Designing a minibinder against FAD assembly factor SdhE

The target was FAD assembly factor SdhE from Paracoccus.

Target sequence: METPENRLKRLRMRSWRRGMKEMDLILGPFADAELAGLTDALLADYEQLLAENDQDLYRWIVARSRHEAAGPEALSALLDRIAASAFGRFGPDDRHFTNMPAKTRAD

Starting binder sequence: SEEEREVEAFQRVLREVKEELAEIDRRAERELEGIDKDELDRLADAGNPEGLTPREAAHLEIYAAYYKEAYRRLRERLRRERERRERERQ

The two are predicted to dock like this:
């Protein structure tokens, strides 16, 4: 059975390895910063989100950064949170790298 | 809006750093020689990270480090672009 720790590791790896660079660089930092703080229900929704097509996800996230409804209603809270993380005033910045484990920091 | 400008800057900067990101990918591929990245992803997705050998686990960490370096360079470029836009508005 998958432990909670291993579940988060798996989801972080899936977030960093999308195959579309825009999505790698949007979801990866979001995962590092926020996944550990999501409820179990939101984590299950995130797993559903990761199954979506990357071009669709990118379009939805961009639309939500413009305050437009886009994407499945069940994912709306996550899409808004991801858009705020990526493109909002307080989105991911250099602070994500200061919180990463030292072994993964590139000099 | 400010958010729209951030999206535009993200897209522009990503195009500008495309070759740098490709070089990071090539370096990762060289260090992951002999490891099938897609198979490694399938093992991780199957929820069996305990089944990874120490070598496989180390290779996942190397790959993650290269992607995080790419993100760091992108964010630094975006920060510089934001500062340049502010100077030009004044």
């Amino acid at each position: 059975m998958e432990t909670p720790e291993n579940r988060l590791k798996r989801l972080r790896m899936r977030s960093w390895r999308r195959g579309m660079k825009e999505m790698d660089l949007i979801l990866g930092p979001f995962a590092d910063a926020e996944l550990a703080g999501l409820t179990d229900a939101l984590l299950a929704d995130y797993e559903q989100l990761l199954a979506e097509n990357d071009q669709d996800l990118y379009r939805w996230i961009v639309a939500r950064s413009r305050h437009e409804a886009a994407g499945p209603e069940a994912l709306s809270a996550l899409l808004d949170r991801i858009a705020a993380s990526a493109f909002g005033r307080f989105g991911p910045d250099d602070r994500h790298f200061t919180n990463m484990p030292a072994k993964t920091r590139a000099d | 809006s400010e958010e729209e400008r951030e999206v535009e800057a993200f897209q522009r900067v990503l195009r500008e750093v495309k070759e740098e990101l490709a070089e990071i990918d090539r370096r990762a591929e060289r260090e992951l020689e002999g490891i099938d990245k897609d198979e490694l992803d399938r093992l991780a997705d199957a929820g069996n990270p305990e089944g990874l050998t120490p070598r496989e686990a180390a290779h996942l960490e190397i790959y993650a480090a290269y992607y995080k370096e790419a993100y760091r360079r992108l964010r630094e470029r975006l920060r510089r672009e934001r500062e340049r836009r502010e100077r030009e508005r004044q």

Every structure and every judgment of binding below came from computation, and none was measured in an experiment.

The first candidate carried R79Y, in helix 3 of the binder, where Arg79 had no steady contact with the target. It was about level with the starting design by the score, and the change was not kept. The new tyrosine lay against the target's Phe90, but this extra aromatic contact apparently added little.

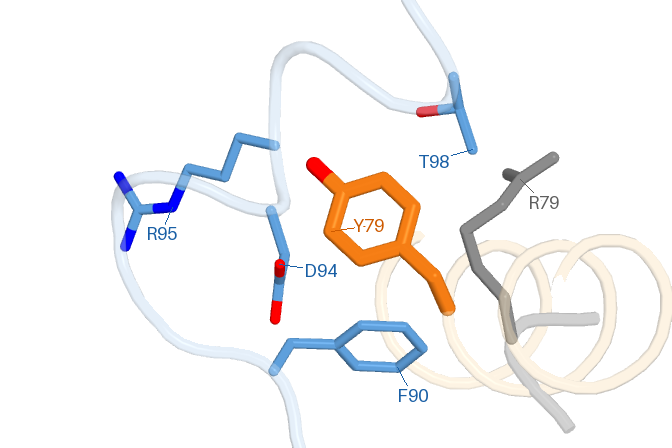
R79Y near target Phe90, Asp94, Arg95 and Thr98, with the old side chain in gray, the new one in orange and target residues in blue. Each close-up shows one of several predicted models, with close polar atoms joined by dashes; a bond that most other predictions lack is treated as absent in the text.

Y67Q replaced the binder's Tyr67, also in helix 3, which had rested against the target's Trp16. This candidate was far superior by the score and became the parent sequence, the base for further changes. Gln67 still touched Trp16, and it formed hydrogen bonds to that residue's backbone and to target Lys21 and Asp24. A glutamine amide can donate and accept hydrogen bonds at once, which probably suited this cluster of polar partners. Elsewhere, binder Pro49 gained contact with target Lys9, while binder Phe10 lost target Leu25.

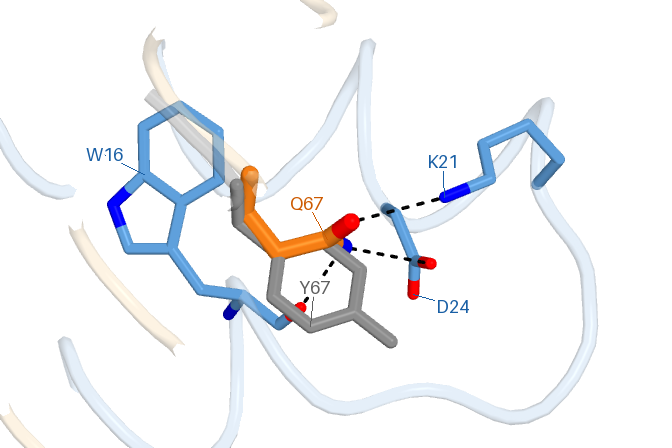
Y67Q with target Trp16, Lys21 and Asp24.

Q67H exchanged that glutamine, with its bonds to target Trp16, Lys21 and Asp24, for histidine. The result was inferior by the score, so Gln67 stayed. His67 kept the packing against Trp16 and the bond to Lys21, but lost the bonds to Asp24 and the Trp16 backbone. A rigid ring, whether histidine or tyrosine, seemed unable to reach all the partners that the flexible amide could.

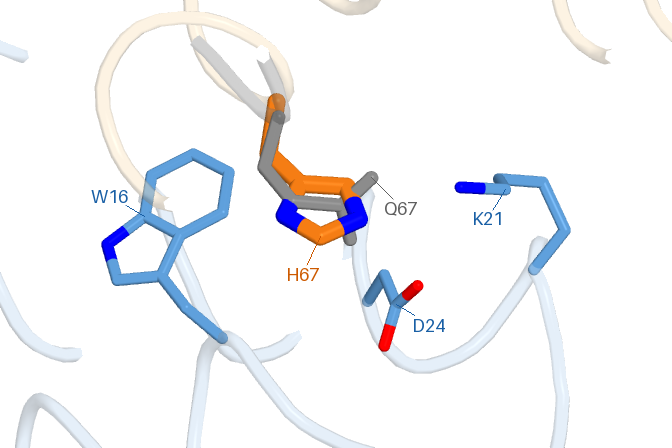
Q67H with target Trp16, Lys21 and Asp24.

In helix 1 of the binder, E4M replaced a glutamate that leaned on the target's Arg66. By the score, the candidate was comparable to the parent sequence, and it was set aside. Met4 touched the same arginine, suggesting that this contact did not depend on a negative charge. A salt bridge from binder Arg75 to target Asp94 also disappeared, with no evident net cost.

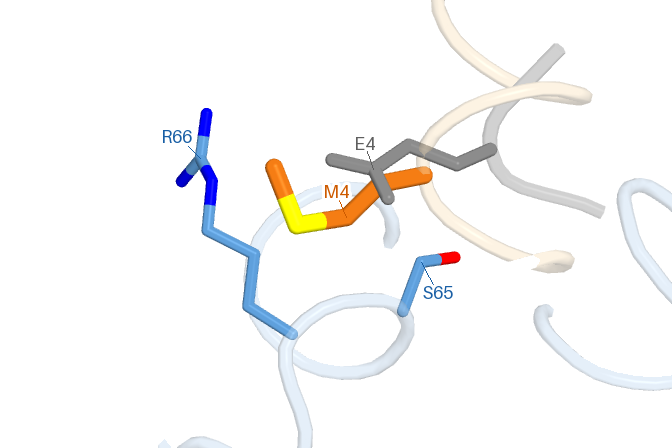
E4M beside target Ser65 and Arg66.

Y63N altered the binder's Tyr63, a helix 3 residue lying against the target's Arg17. The score hardly moved, and the parent sequence stood. Asn63 made a hydrogen bond to Arg17, and binder Leu40 came into contact with the same arginine. These gains may have compensated for the missing ring.

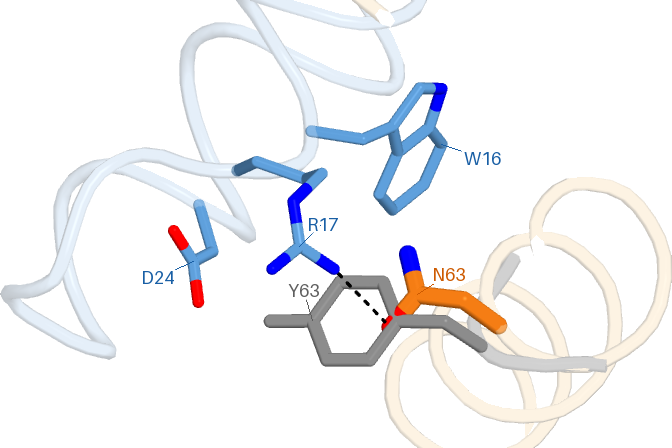
Y63N with target Trp16, Arg17 and Asp24.

The next candidate carried D25F in helix 1, where the binder's Asp25 formed a salt bridge with the target's Lys21. It proved far inferior by the score and was discarded. Phe25 only grazed the lysine, and the binder shifted on the target. Although some new contacts appeared, binder Glu4, Glu6 and Leu21 lost target Arg66, Phe87 and Lys21, respectively. The charge pair had probably helped hold helix 1 in place, a job the uncharged ring did not take over.

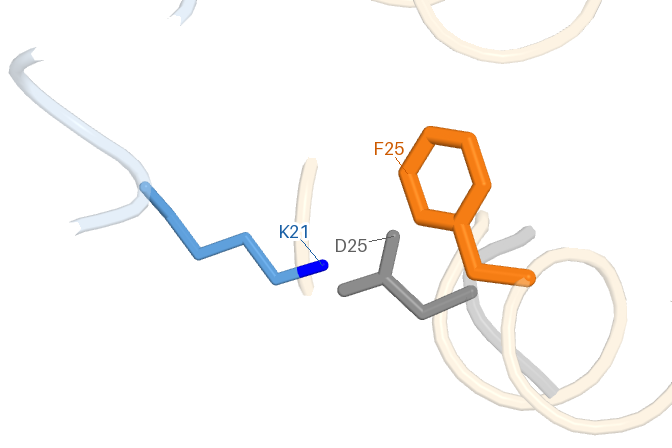
D25F near target Lys21, with the old binder superimposed on the new pose.

F10V changed the binder's Phe10, whose ring extended from helix 1 to target Glu22, Ile26 and Phe87. By the score, this candidate was far inferior to the parent sequence, and Phe10 was retained. Of those partners, valine reached only Phe87. The binder moved, and its Glu3, Glu4 and Glu6 lost their target contacts while others formed farther along the helix. The short, branched side chain likely could not fill the space the ring had occupied.

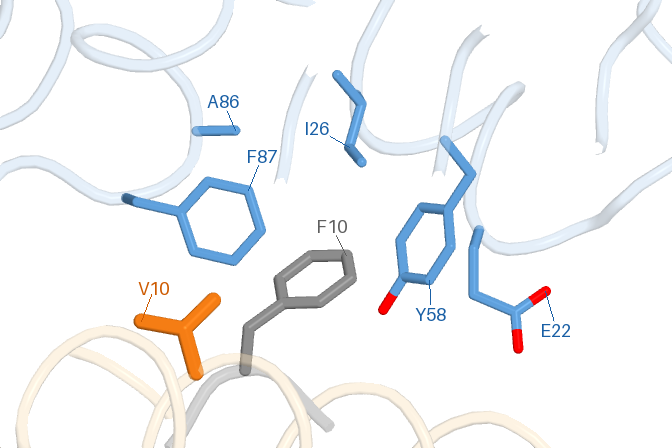
F10V among target Glu22, Ile26, Tyr58, Ala86 and Phe87.

One position along, Q11L replaced the binder glutamine that was hydrogen-bonded to the target's Tyr58. The candidate came out inferior by the score and was dropped. Leu11 sat against Tyr58, but its side chain could not bond to the hydroxyl. Binder Glu3, Glu6 and Phe10 also lost contacts, although binder Lys68 gained some around target Phe97 to Met100. A directional hydrogen bond may have positioned helix 1 more precisely than nonpolar contact could.

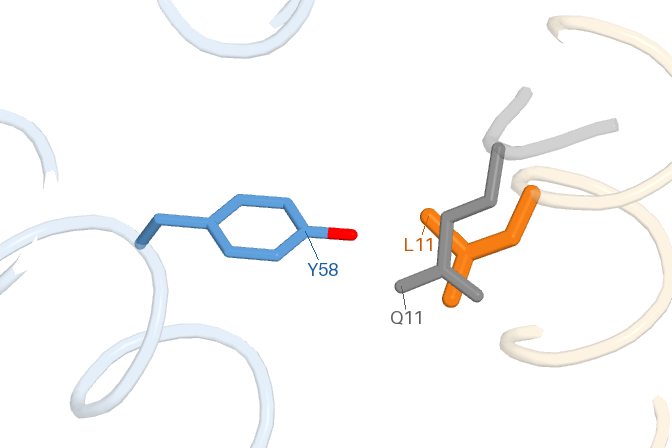
Q11L beside target Tyr58.

P49F fell in the loop between binder helices 2 and 3, where Pro49 touched the target's Asn6 and Lys9. This candidate was superior by the score and became the new parent sequence. Phe49 kept both contacts and extended to target Arg10, while neighboring binder Glu50 gained a hydrogen bond to Asn6. The broad ring plausibly covered more of the hydrocarbon stems of the lysine and arginine, and removing proline may also have let the loop adjust.

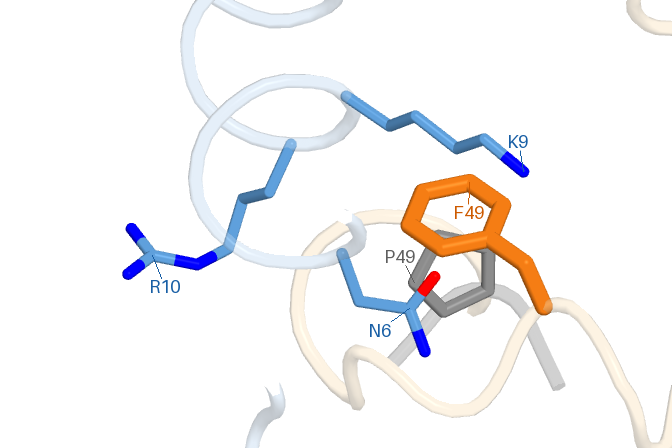
P49F with target Asn6, Lys9 and Arg10.

In helix 2, L40F replaced the binder's Leu40, which at this point rested on the target's Arg17. The candidate roughly tied with the parent sequence by the score and was not adopted. Phe40 made only glancing contact with the arginine, so close packing from this position seemed to matter little.

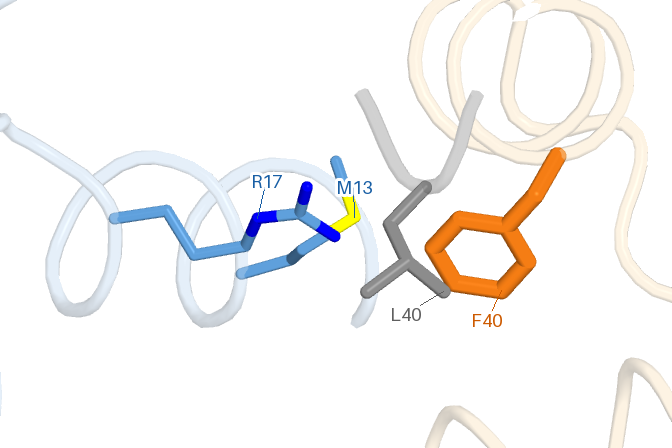
L40F near target Met13 and Arg17.

F10Y added a hydroxyl to the binder ring that met target Glu22, Ile26 and Phe87. The outcome was essentially unchanged by the score, and phenylalanine remained. Tyr10 preserved all these contacts and added a hydrogen bond to the Glu22 backbone. Taken with the valine result, this suggested that the large ring was what counted. A new hydrogen bond need not bring a gain, since its polar groups must give up bonds to water.

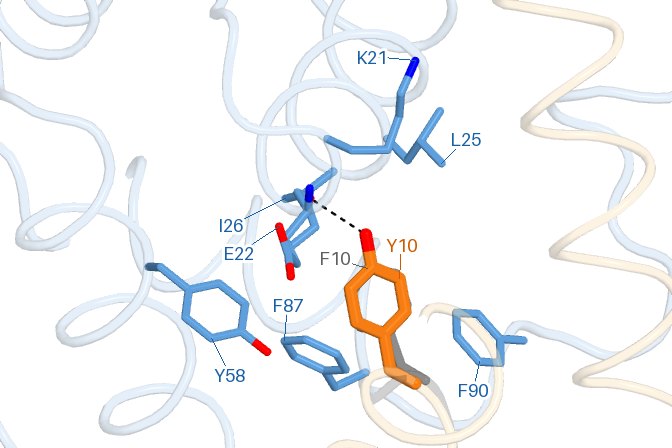
F10Y among target Lys21, Glu22, Leu25, Ile26, Tyr58, Phe87 and Phe90.

K68W changed the binder's Lys68 in helix 3, which lay along target Trp16 and formed a salt bridge with target Asp32. By the score it was on a par with the parent sequence, and it was not carried forward. Trp68 touched target Trp16, Asp32 and Phe97 and hydrogen-bonded to Asp32. However, the binder shifted, separating its Leu60 from target Met13 and its Tyr71 from target Trp16. The local gains and the losses elsewhere may have canceled.

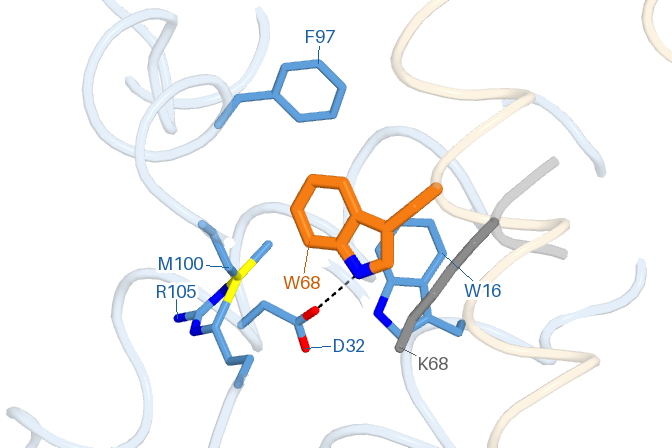
K68W with target Trp16, Asp32, Phe97, Met100 and Arg105.

A turn farther along helix 3, Y71L replaced the binder tyrosine that covered target Trp16, Leu25 and Pro29. This candidate was about equal by the score, leaving the parent sequence as it was. Leu71 reached the same residues, so this patch appeared to accept an aliphatic side chain as readily as an aromatic one.

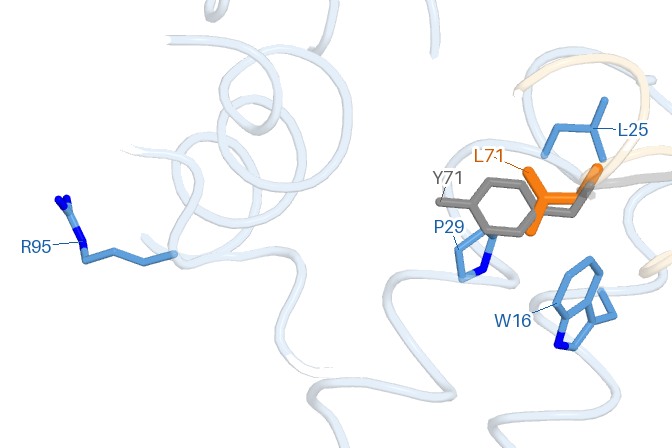
Y71L with target Trp16, Leu25, Pro29 and Arg95.

L14N altered the binder's Leu14, in helix 1, which pressed against the target's Glu22. The candidate was far inferior by the score and was rejected. Asn14 merely brushed target Lys21, Glu22 and Leu25. Even charged residues offer nonpolar surface along their side chains, and the asparagine probably gave up that packing without finding a hydrogen bond in return.

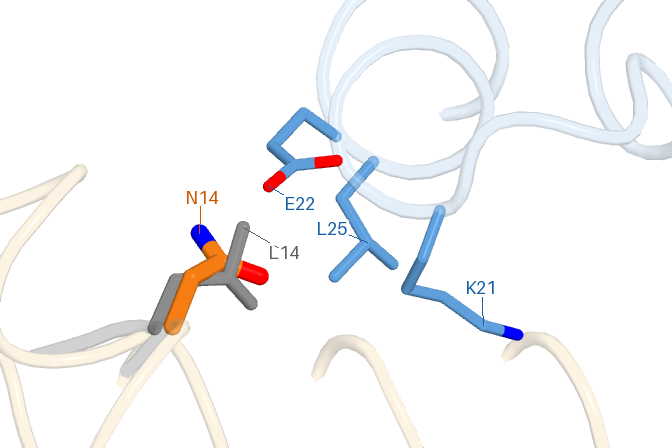
L14N near target Lys21, Glu22 and Leu25.

V17M replaced the binder's Val17, a helix 1 residue with no consistent target contact. It was superior by the score, and this candidate became the parent sequence. Met17 had no consistent target contact either, although binder Phe10 now also touched target Tyr58. The contacts at position 17 did not explain the gain. An indirect effect was possible, since methionine generally suits a helix better than valine does.

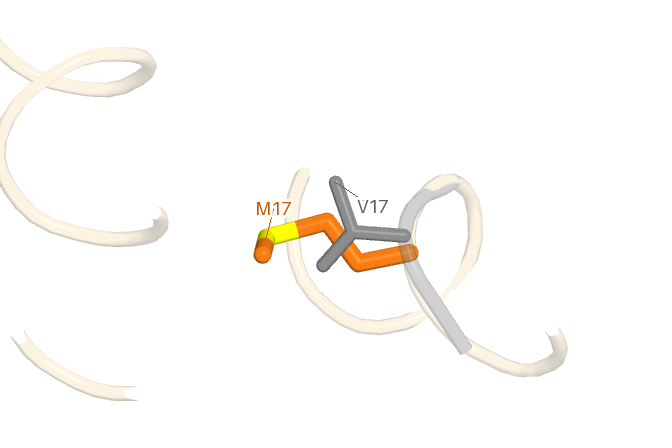
V17M, with no target residue near enough to be drawn.

E6F changed the binder's Glu6, early in helix 1, which lay against the target's Phe87. This candidate was inferior by the score, so the glutamate was kept. Phe6 scarcely reached Phe87. Two aromatic rings can pack well, but the geometry here apparently suited the flexible glutamate better.

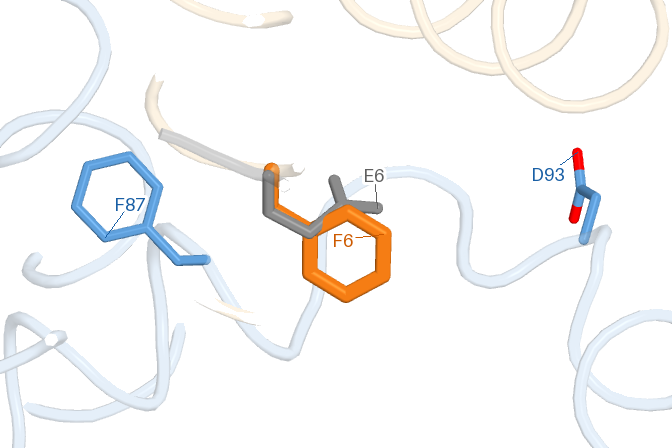
E6F near target Phe87 and Asp93.

The best design overall combined Y67Q, P49F and V17M. It was far superior to the starting design by the score, and its interface was predicted with confidence.

Final binder sequence: SEEEREVEAFQRVLREMKEELAEIDRRAERELEGIDKDELDRLADAGNFEGLTPREAAHLEIYAAYQKEAYRRLRERLRRERERRERERQ

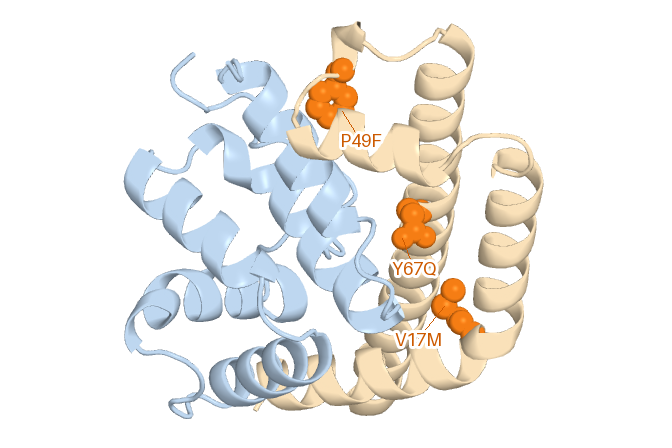
The whole final complex, with the target in pale blue, the binder in pale orange and side chains that differ from the start as orange spheres.

Along binder helix 1, the predictions favored an aromatic ring at position 10 against target Glu22, Ile26 and Phe87, with phenylalanine and tyrosine about equally suitable. They also favored a hydrogen-bonding Gln11 for target Tyr58, a nonpolar Leu14 against target Glu22, and a negatively charged Asp25 for target Lys21. Methionine was preferred to valine at binder position 17, possibly for indirect reasons.

On helix 3, the largest predicted gain came from binder Gln67, whose amide linked target Trp16, Lys21 and Asp24. In the loop, binder Phe49 supplied a broad surface for target Asn6, Lys9 and Arg10. Salt bridges from binder Asp41 and Asp45 to target Arg17 and Arg14 persisted but were never tested. Binder positions 4, 40, 63, 68, 71 and 79 each tolerated the one alternative tried, without benefit.

The predictions disfavored shrinking binder position 10, making position 14 polar, replacing the polar side chains at 11 and 25 with hydrophobic ones, and placing rings at 6 or 67. For this target, modelled binding appeared to depend on matching each patch with the appropriate shape and polarity, and added bulk alone was no reliable route to improvement.